User: How does this 65-residue minibinder sit on its target, chorismate mutase from Actinomycetes?

Target: MTGSTGPHQMTDIRDAIDSLDTRIVALIGERQRWVERAATAKRGQDTGAVRAPARVEQVISKVRALAEKADASPEVVEATYRAMIGAFIELELREHSGEGTPGSVPGSAAGSAAEGNPASASA

Starting design: SEEEKDELYEELLEALWERILKAAKAGNKRKYRKYRSLYFYFLINGSKITIEEVESVLEMLAAED

Predicted starting complex, target first:
């Protein structure tokens, strides 16, 4: 066992991680498209049945439980999901600005229609 | 009182979100950046946020009205 650690083993480890990263990024993209659909559907509704922060916390609770079952750190998974959800919310804010440039604040554009809190959609 | 903290935390995020939208509509860049920074701070650090932090910011927002 101890004699098997070397350049070949490190290369195999890096390849495995790279393969996982490919799958993770594809899943993030798939999740993004579903949350965008949810954001669109929410704009057609003005319901407060589930407040956006409550939905985020429900998702966090669920993924922490999933992490335990997968023998992954709940703390790592929670931090990852909070960052991802936050990034989706930032993306939604930029798209509502009417500009294609990230980080721009929208002017006094007329597109102020009933926008729900994107946290519930991004979760 | 974790239930009390959870309720106030969610209330704070909703209040900050509404202020972000209001600042954006008014073109108030200073307030937009301020409330946006607070919103994402509380969102990112949710499980680490204390009730005292939540109450402090809620009081600040009330004083600004």
């Amino acid at each position: 066992m101890t004699g098997s650690t070397g350049p070949h083993q490190m290369t195999d480890i890096r390849d495995a991680i790279d393969s996982l990263d490919t799958r993770i990024v594809a899943l993030i993209g798939e999740r993004q498209r579903w949350v965008e659909r949810a954001a669109t559907a929410k704009r057609g509704q003005d319901t407060g049945a589930v407040r956006a922060p409550a939905r985020v916390e429900q998702v966090i609770s669920k993924v922490r439980a999933l992490a335990e079952k997968a023998d992954a750190s709940p703390e790592v998974v929670e931090a990852t999901y909070r960052a991802m959800i936050g990034a989706f919310i930032e993306l939604e804010l930029r798209e509502h600005s009417g500009e294609g440039t990230p980080g721009s604040v929208p002017g006094s554009a007329a597109g102020s229609a009933a926008e729900g809190n994107p946290a519930s959609a991004s979760a | 009182s974790e239930e009390e903290k959870d309720e106030l935390y969610e209330e704070l995020l909703e209040a900050l979100w509404e202020r972000i939208l209001k600042a954006a509509k008014a073109g108030n860049k200073r307030k937009y950046r301020k409330y946006r920074s607070l919103y994402f701070y509380f969102l990112i650090n949710g499980s680490k946020i204390t009730i005292e932090e939540v109450e402090s910011v809620l009081e600040m927002l009330a004083a600004e009205d």

Model: The predictions give it no dependable position on the target, so it begins as the current lead without any contacts to read. All structures and binding effects here are computed, and none of these binders has been made or assayed.

User: What does L43D do in the binder's second helix?

Model: L43D is expected to hurt. It replaces a hydrophobic side chain with a short acid that is costly to bury, but neither design docks reliably, so contacts cannot explain the loss.

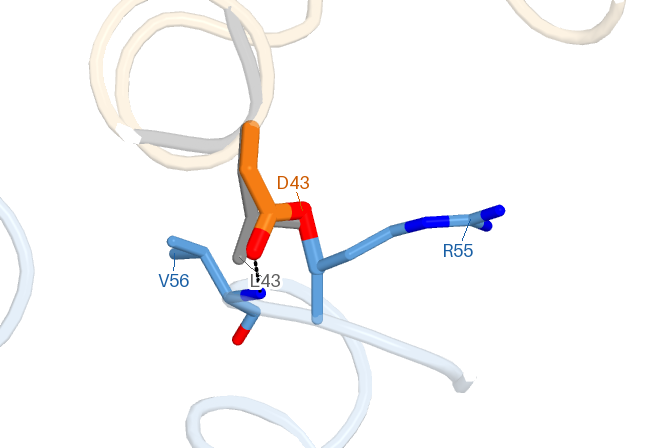
L43D near target R55 and V56, with the old binder laid onto the new pose, the old side chain gray, the new orange and target residues blue. Here and below, any dashes link polar atoms that lie close in one sampled model; the text follows the consensus of the predictions, so the two can differ.

User: What about E10N, L13Q and L43E?

Model: This design is predicted to bind worse than the start and remains unplaced. Making two leucines polar may remove useful hydrophobic surface, though the mutations cannot be judged separately.

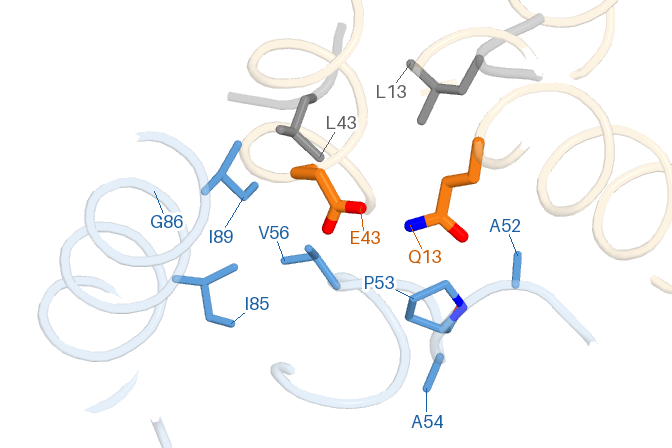
L43E and L13Q with target P53, A54, I85 and I89.

User: And A24D, in the first helix?

Model: Predicted affinity is about unchanged. The added acid brings no definite binding mode, and the start remains the current lead.

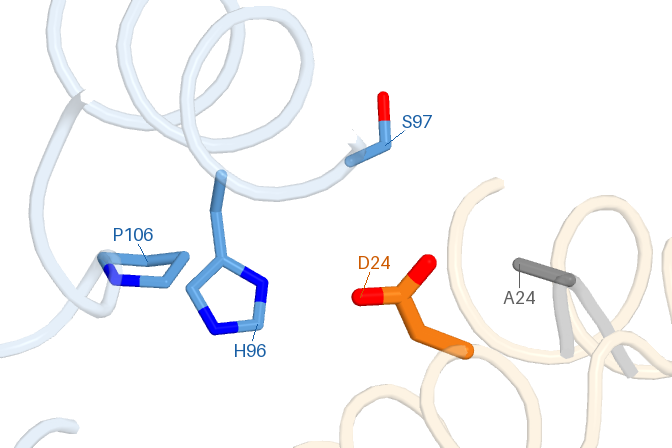
A24D near target H96, S97 and P106.

User: How do E7D, A24T and F40E fare?

Model: They underperform in silico. Exchanging the binder's aromatic F40 for a charge is the biggest chemical change, but there is still no trustworthy interface to show a cause.

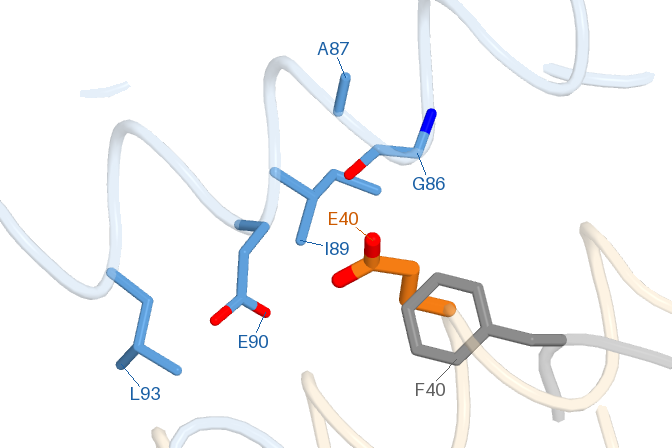
F40E beside target G86, I89 and E90.

User: What happens with L21I, F40M and L43H?

Model: Predicted affinity increases greatly, making this the current lead. The binder now has a defined position, with its second helix against a target helix. Its flexible M40 rests against target I89 and E90. Its H43 lies against target I85, hydrogen-bonds to the backbone of target R82 and G86, and bonds to R82 through its own backbone. Binder I21 only grazes target A110. Histidine's combination of a flat ring and polar nitrogens plausibly suits this spot, but the gain belongs to all three mutations together.

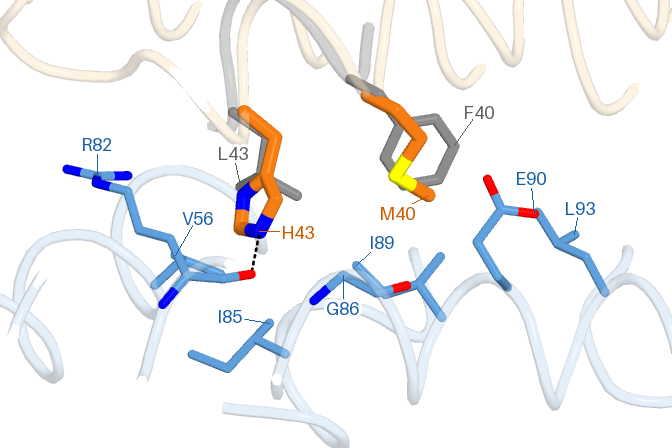
L43H and F40M among target R82, I85, G86, I89 and E90.

User: From there, what do R36G and I44L do?

Model: The pair is predicted to bind far worse, and the placement becomes uncertain. In the current lead, binder R36 forms a salt bridge with target E90 and leans on L93, while binder I44 brushes target R82 and A83. Glycine gives up that side chain and may loosen the helix, although leucine's different branching could also matter.

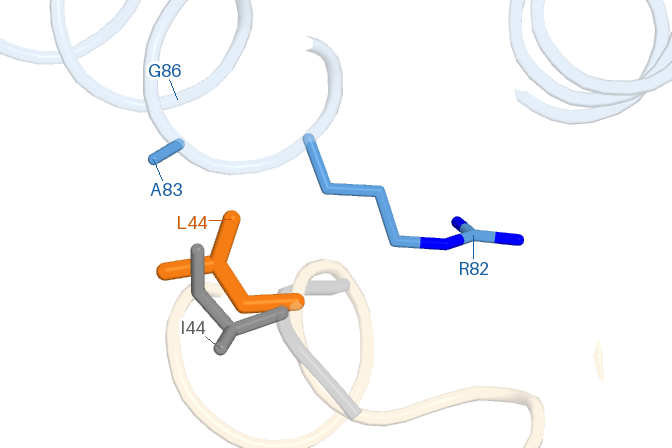
I44L laid onto the earlier pose, near target R82, A83 and G86.

User: What about E14D with I21L?

Model: Predicted affinity decreases sharply, leaving no reliable docking. Binder E14 pairs with the charge of target R51 and lies against P53, and the shorter aspartate may not reach as well. Position 21 reverts to its starting leucine, so either mutation could be responsible.

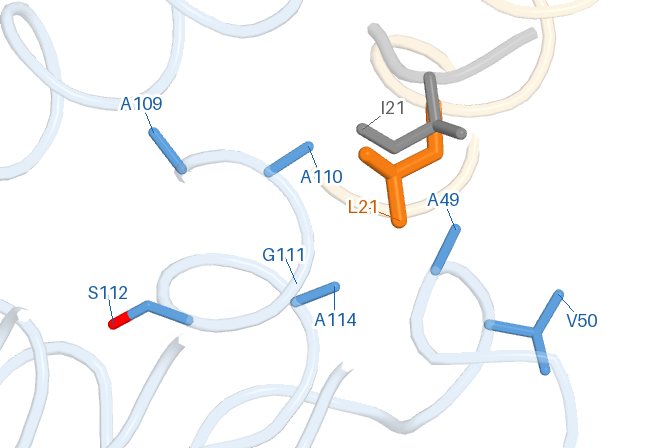
I21L with target V50, A110 and A114.

User: And E11Q with I44Q?

Model: These are expected to hurt badly, and the binder loses its defined position. Its E11 only skims target R51, as its I44 does target R82 and A83. Such light contacts explain little, though lost charge attraction or hydrophobic surface may contribute.

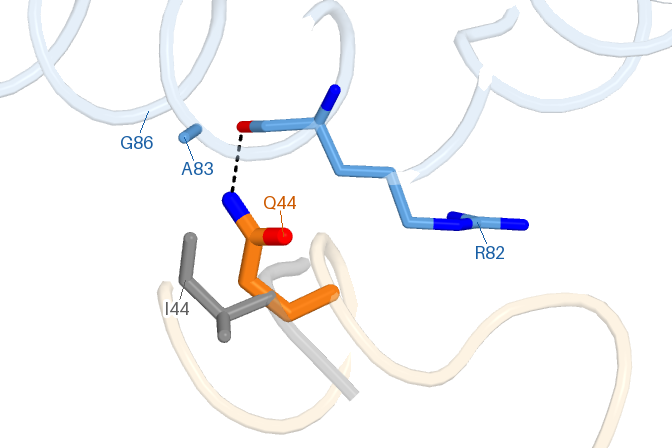
I44Q beside target R82, A83 and G86.

User: How about E14H, A24G and Y32L?

Model: The design underperforms heavily in silico and cannot be placed with confidence. Histidine removes the acid that pairs with target R51. Binder A24 and Y32 have only glancing contacts, with target P106 and L93 respectively, but replacing them might disturb the binder's fold.

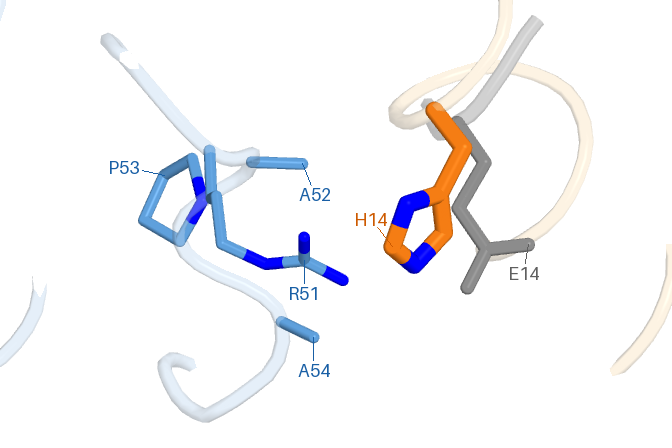
E14H near target R51, P53 and A54.

User: What does Y32A do alone?

Model: It is predicted to bind much worse, with no settled binding mode. The tyrosine's faint contact with target L93 does not account for that. One possibility is that its ring helps hold the binder's helices in shape.

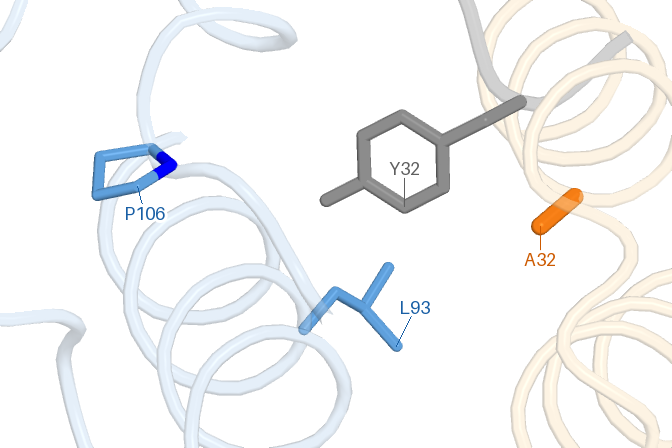
Y32A with target L93 and P106.

User: And E10I, in the first helix?

Model: E10I is expected to help, and it joins the current lead. The glutamate forms a salt bridge with target R51 and touches P53 and A54, whereas isoleucine nestles against all three without that bridge. Proline, alanine and the arginine's hydrocarbon stem offer a nonpolar patch, so covering it seems worth more than this charge pair.

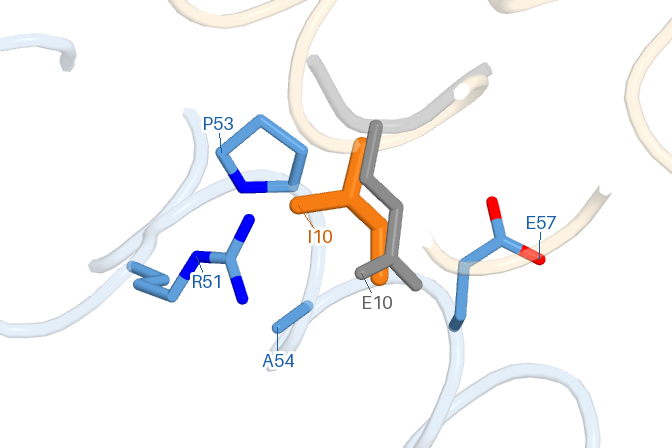
E10I among target R51, P53, A54 and E57.

User: What follows from W17Y and R36K?

Model: This design outperforms the current lead in silico and replaces it. Binder W17 contacts target I89, L93, N117 and P118, while the smaller tyrosine keeps only L93. Binder R36 bridges to target E90 but sits near the like-charged R94, whereas lysine just brushes E90 and L93. Elsewhere, binder I20 gains contact with target L93, binder I21 leaves target A114, and binder Y39 loses its hydrogen bond to target N117. Less repulsion or less reliance on the target's tail could explain the gain, but neither mutation is isolated.

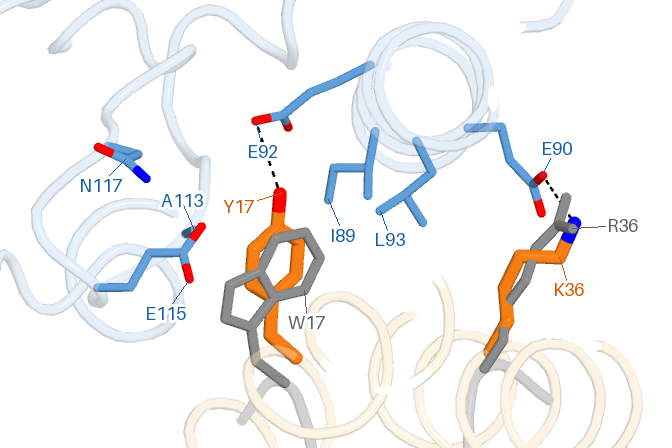
W17Y and R36K with target I89, E90, L93 and N117.

User: What about I21T and M40L?

Model: Predicted affinity decreases steeply. Binder M40 spans target G86, I89 and E90, but leucine misses I89, perhaps because its branched chain has less reach. Binder position 21 trades a marginal contact with target L93 for one with P106, and its new polarity may share the blame.

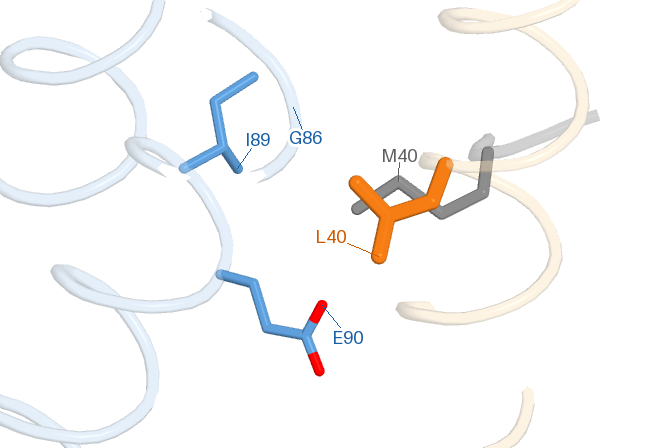
M40L beside target G86, I89 and E90.

User: How do Y9I, I10W and K36R compare?

Model: They are expected to hurt greatly, and the docking becomes unreliable. Binder Y9 lies against target E57 and hydrogen-bonds to it, a bond isoleucine's side chain cannot make. Tryptophan may be too bulky where binder I10 meets target P53 and A54, and arginine could restore the repulsion from target R94.

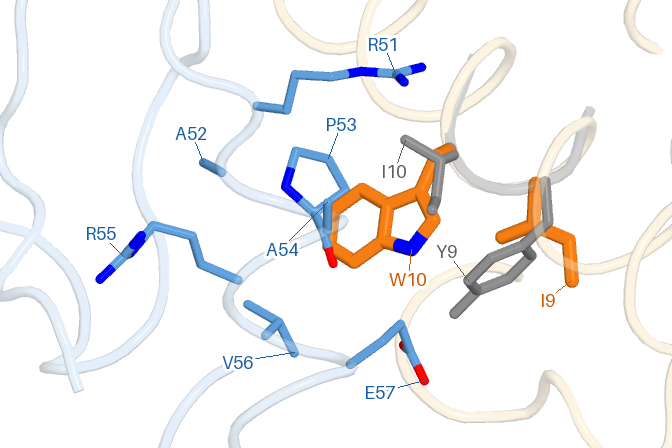
I10W and Y9I laid onto the earlier pose, near target P53, A54 and E57.

User: And E14Q, M40K and H43E?

Model: That design is predicted to bind far worse, with no clear placement. Glutamine cannot keep the salt bridge to target R51, lysine puts a charge where methionine covers target I89, and glutamate replaces the histidine bonded to the target backbone at R82 and G86. Any of these could be costly.

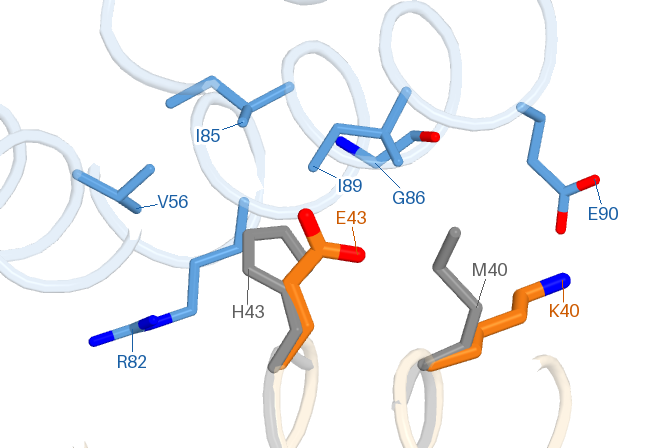
H43E and M40K laid onto the earlier pose, with target R82, G86, I89 and E90.

User: What do A15Q and I51M change?

Model: The design performs about the same in silico, so neither is kept. These binder positions, in the first and third helices, make no lasting target contact before or after.

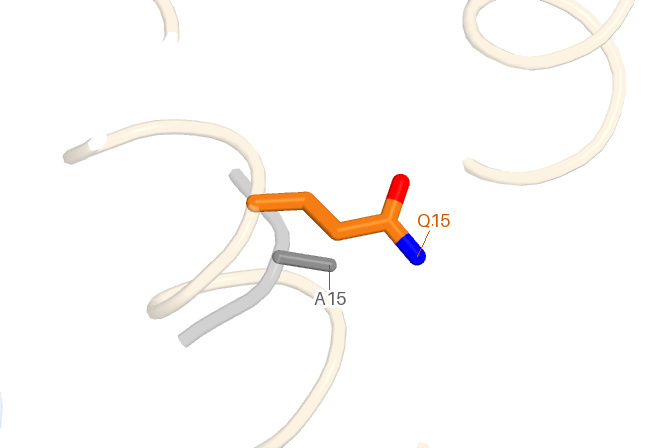
A15Q, with no target residue close enough to draw.

User: What about E7N, Y17L and I20F?

Model: Predicted affinity decreases. Binder position 7 loses its salt bridge to target R51, binder position 17 moves from target L93 to V50 and P53, and binder F20 stays on target L93. The binder shifts, so its I10 reaches target E57 while its Y9 loses the hydrogen bond there. The new packing apparently fails to repay the lost polar contacts.

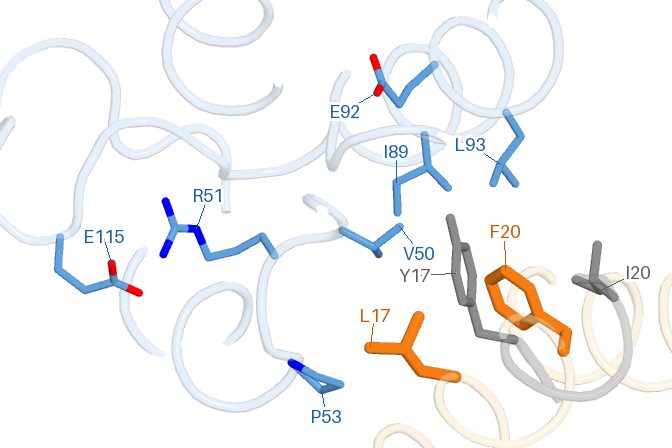
Y17L and I20F with target V50, P53 and L93.

User: And A15Q by itself?

Model: It is expected to make little difference and is not carried forward. Neither alanine nor glutamine engages the target consistently.

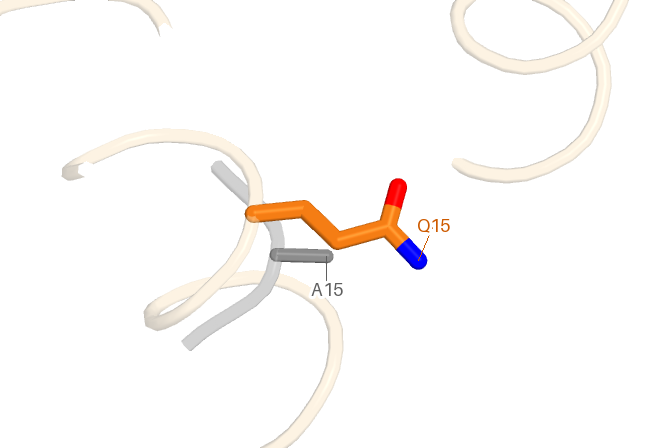
A15Q alone, with no target residue within drawing range.

User: How do Y39W and I44Y fare?

Model: They underperform by a wide margin in silico. Tryptophan keeps the tyrosine's contact with target I89, and binder Y44 extends from target R82 to A83 and G86. However, binder M40 loses target I89, suggesting that the larger rings crowd the methionine out of place.

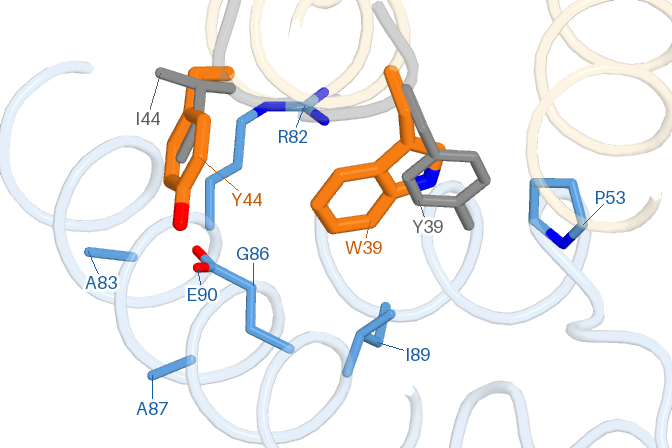
I44Y and Y39W among target R82, A83, G86 and I89.

User: Which design comes out best overall?

Model: It is the one carrying E10I, W17Y, L21I, R36K, F40M and L43H, which has a confidently modelled interface and is predicted to bind far better than the start.

Final design: SEEEKDELYIELLEALYERIIKAAKAGNKRKYRKYKSLYMYFHINGSKITIEEVESVLEMLAAED

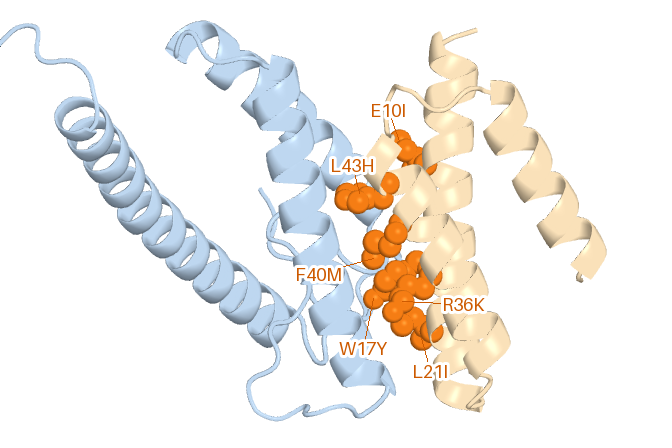
The final complex, with the target pale blue, the binder pale orange and side chains that differ from the start as orange spheres.

User: So what does this target want from a binder?

Model: The predictions favor covering two patches. At target R51 to E57, the binder's first helix supplies the medium-sized hydrophobic I10 and L13 over P53, the acids E7 and E14 for R51, and Y9 to hydrogen-bond with E57. Only I10 has its benefit shown by a lone mutation.

Along the target helix from R82 to L93, they favor binder H43 for hydrogen bonds to the backbone and an unbranched, hydrophobic M40 reaching target I89. Binder Y39 also covers I89, binder I44 meets R82, and binder Y17 and I20 cover L93.

They also favor keeping binder Y32 despite its slight contact. On the less certain evidence of combined mutations, they disfavor acids at binder position 43, charges at 40, replacing E14, I21 or I44, and bulkier rings at 10 or 39.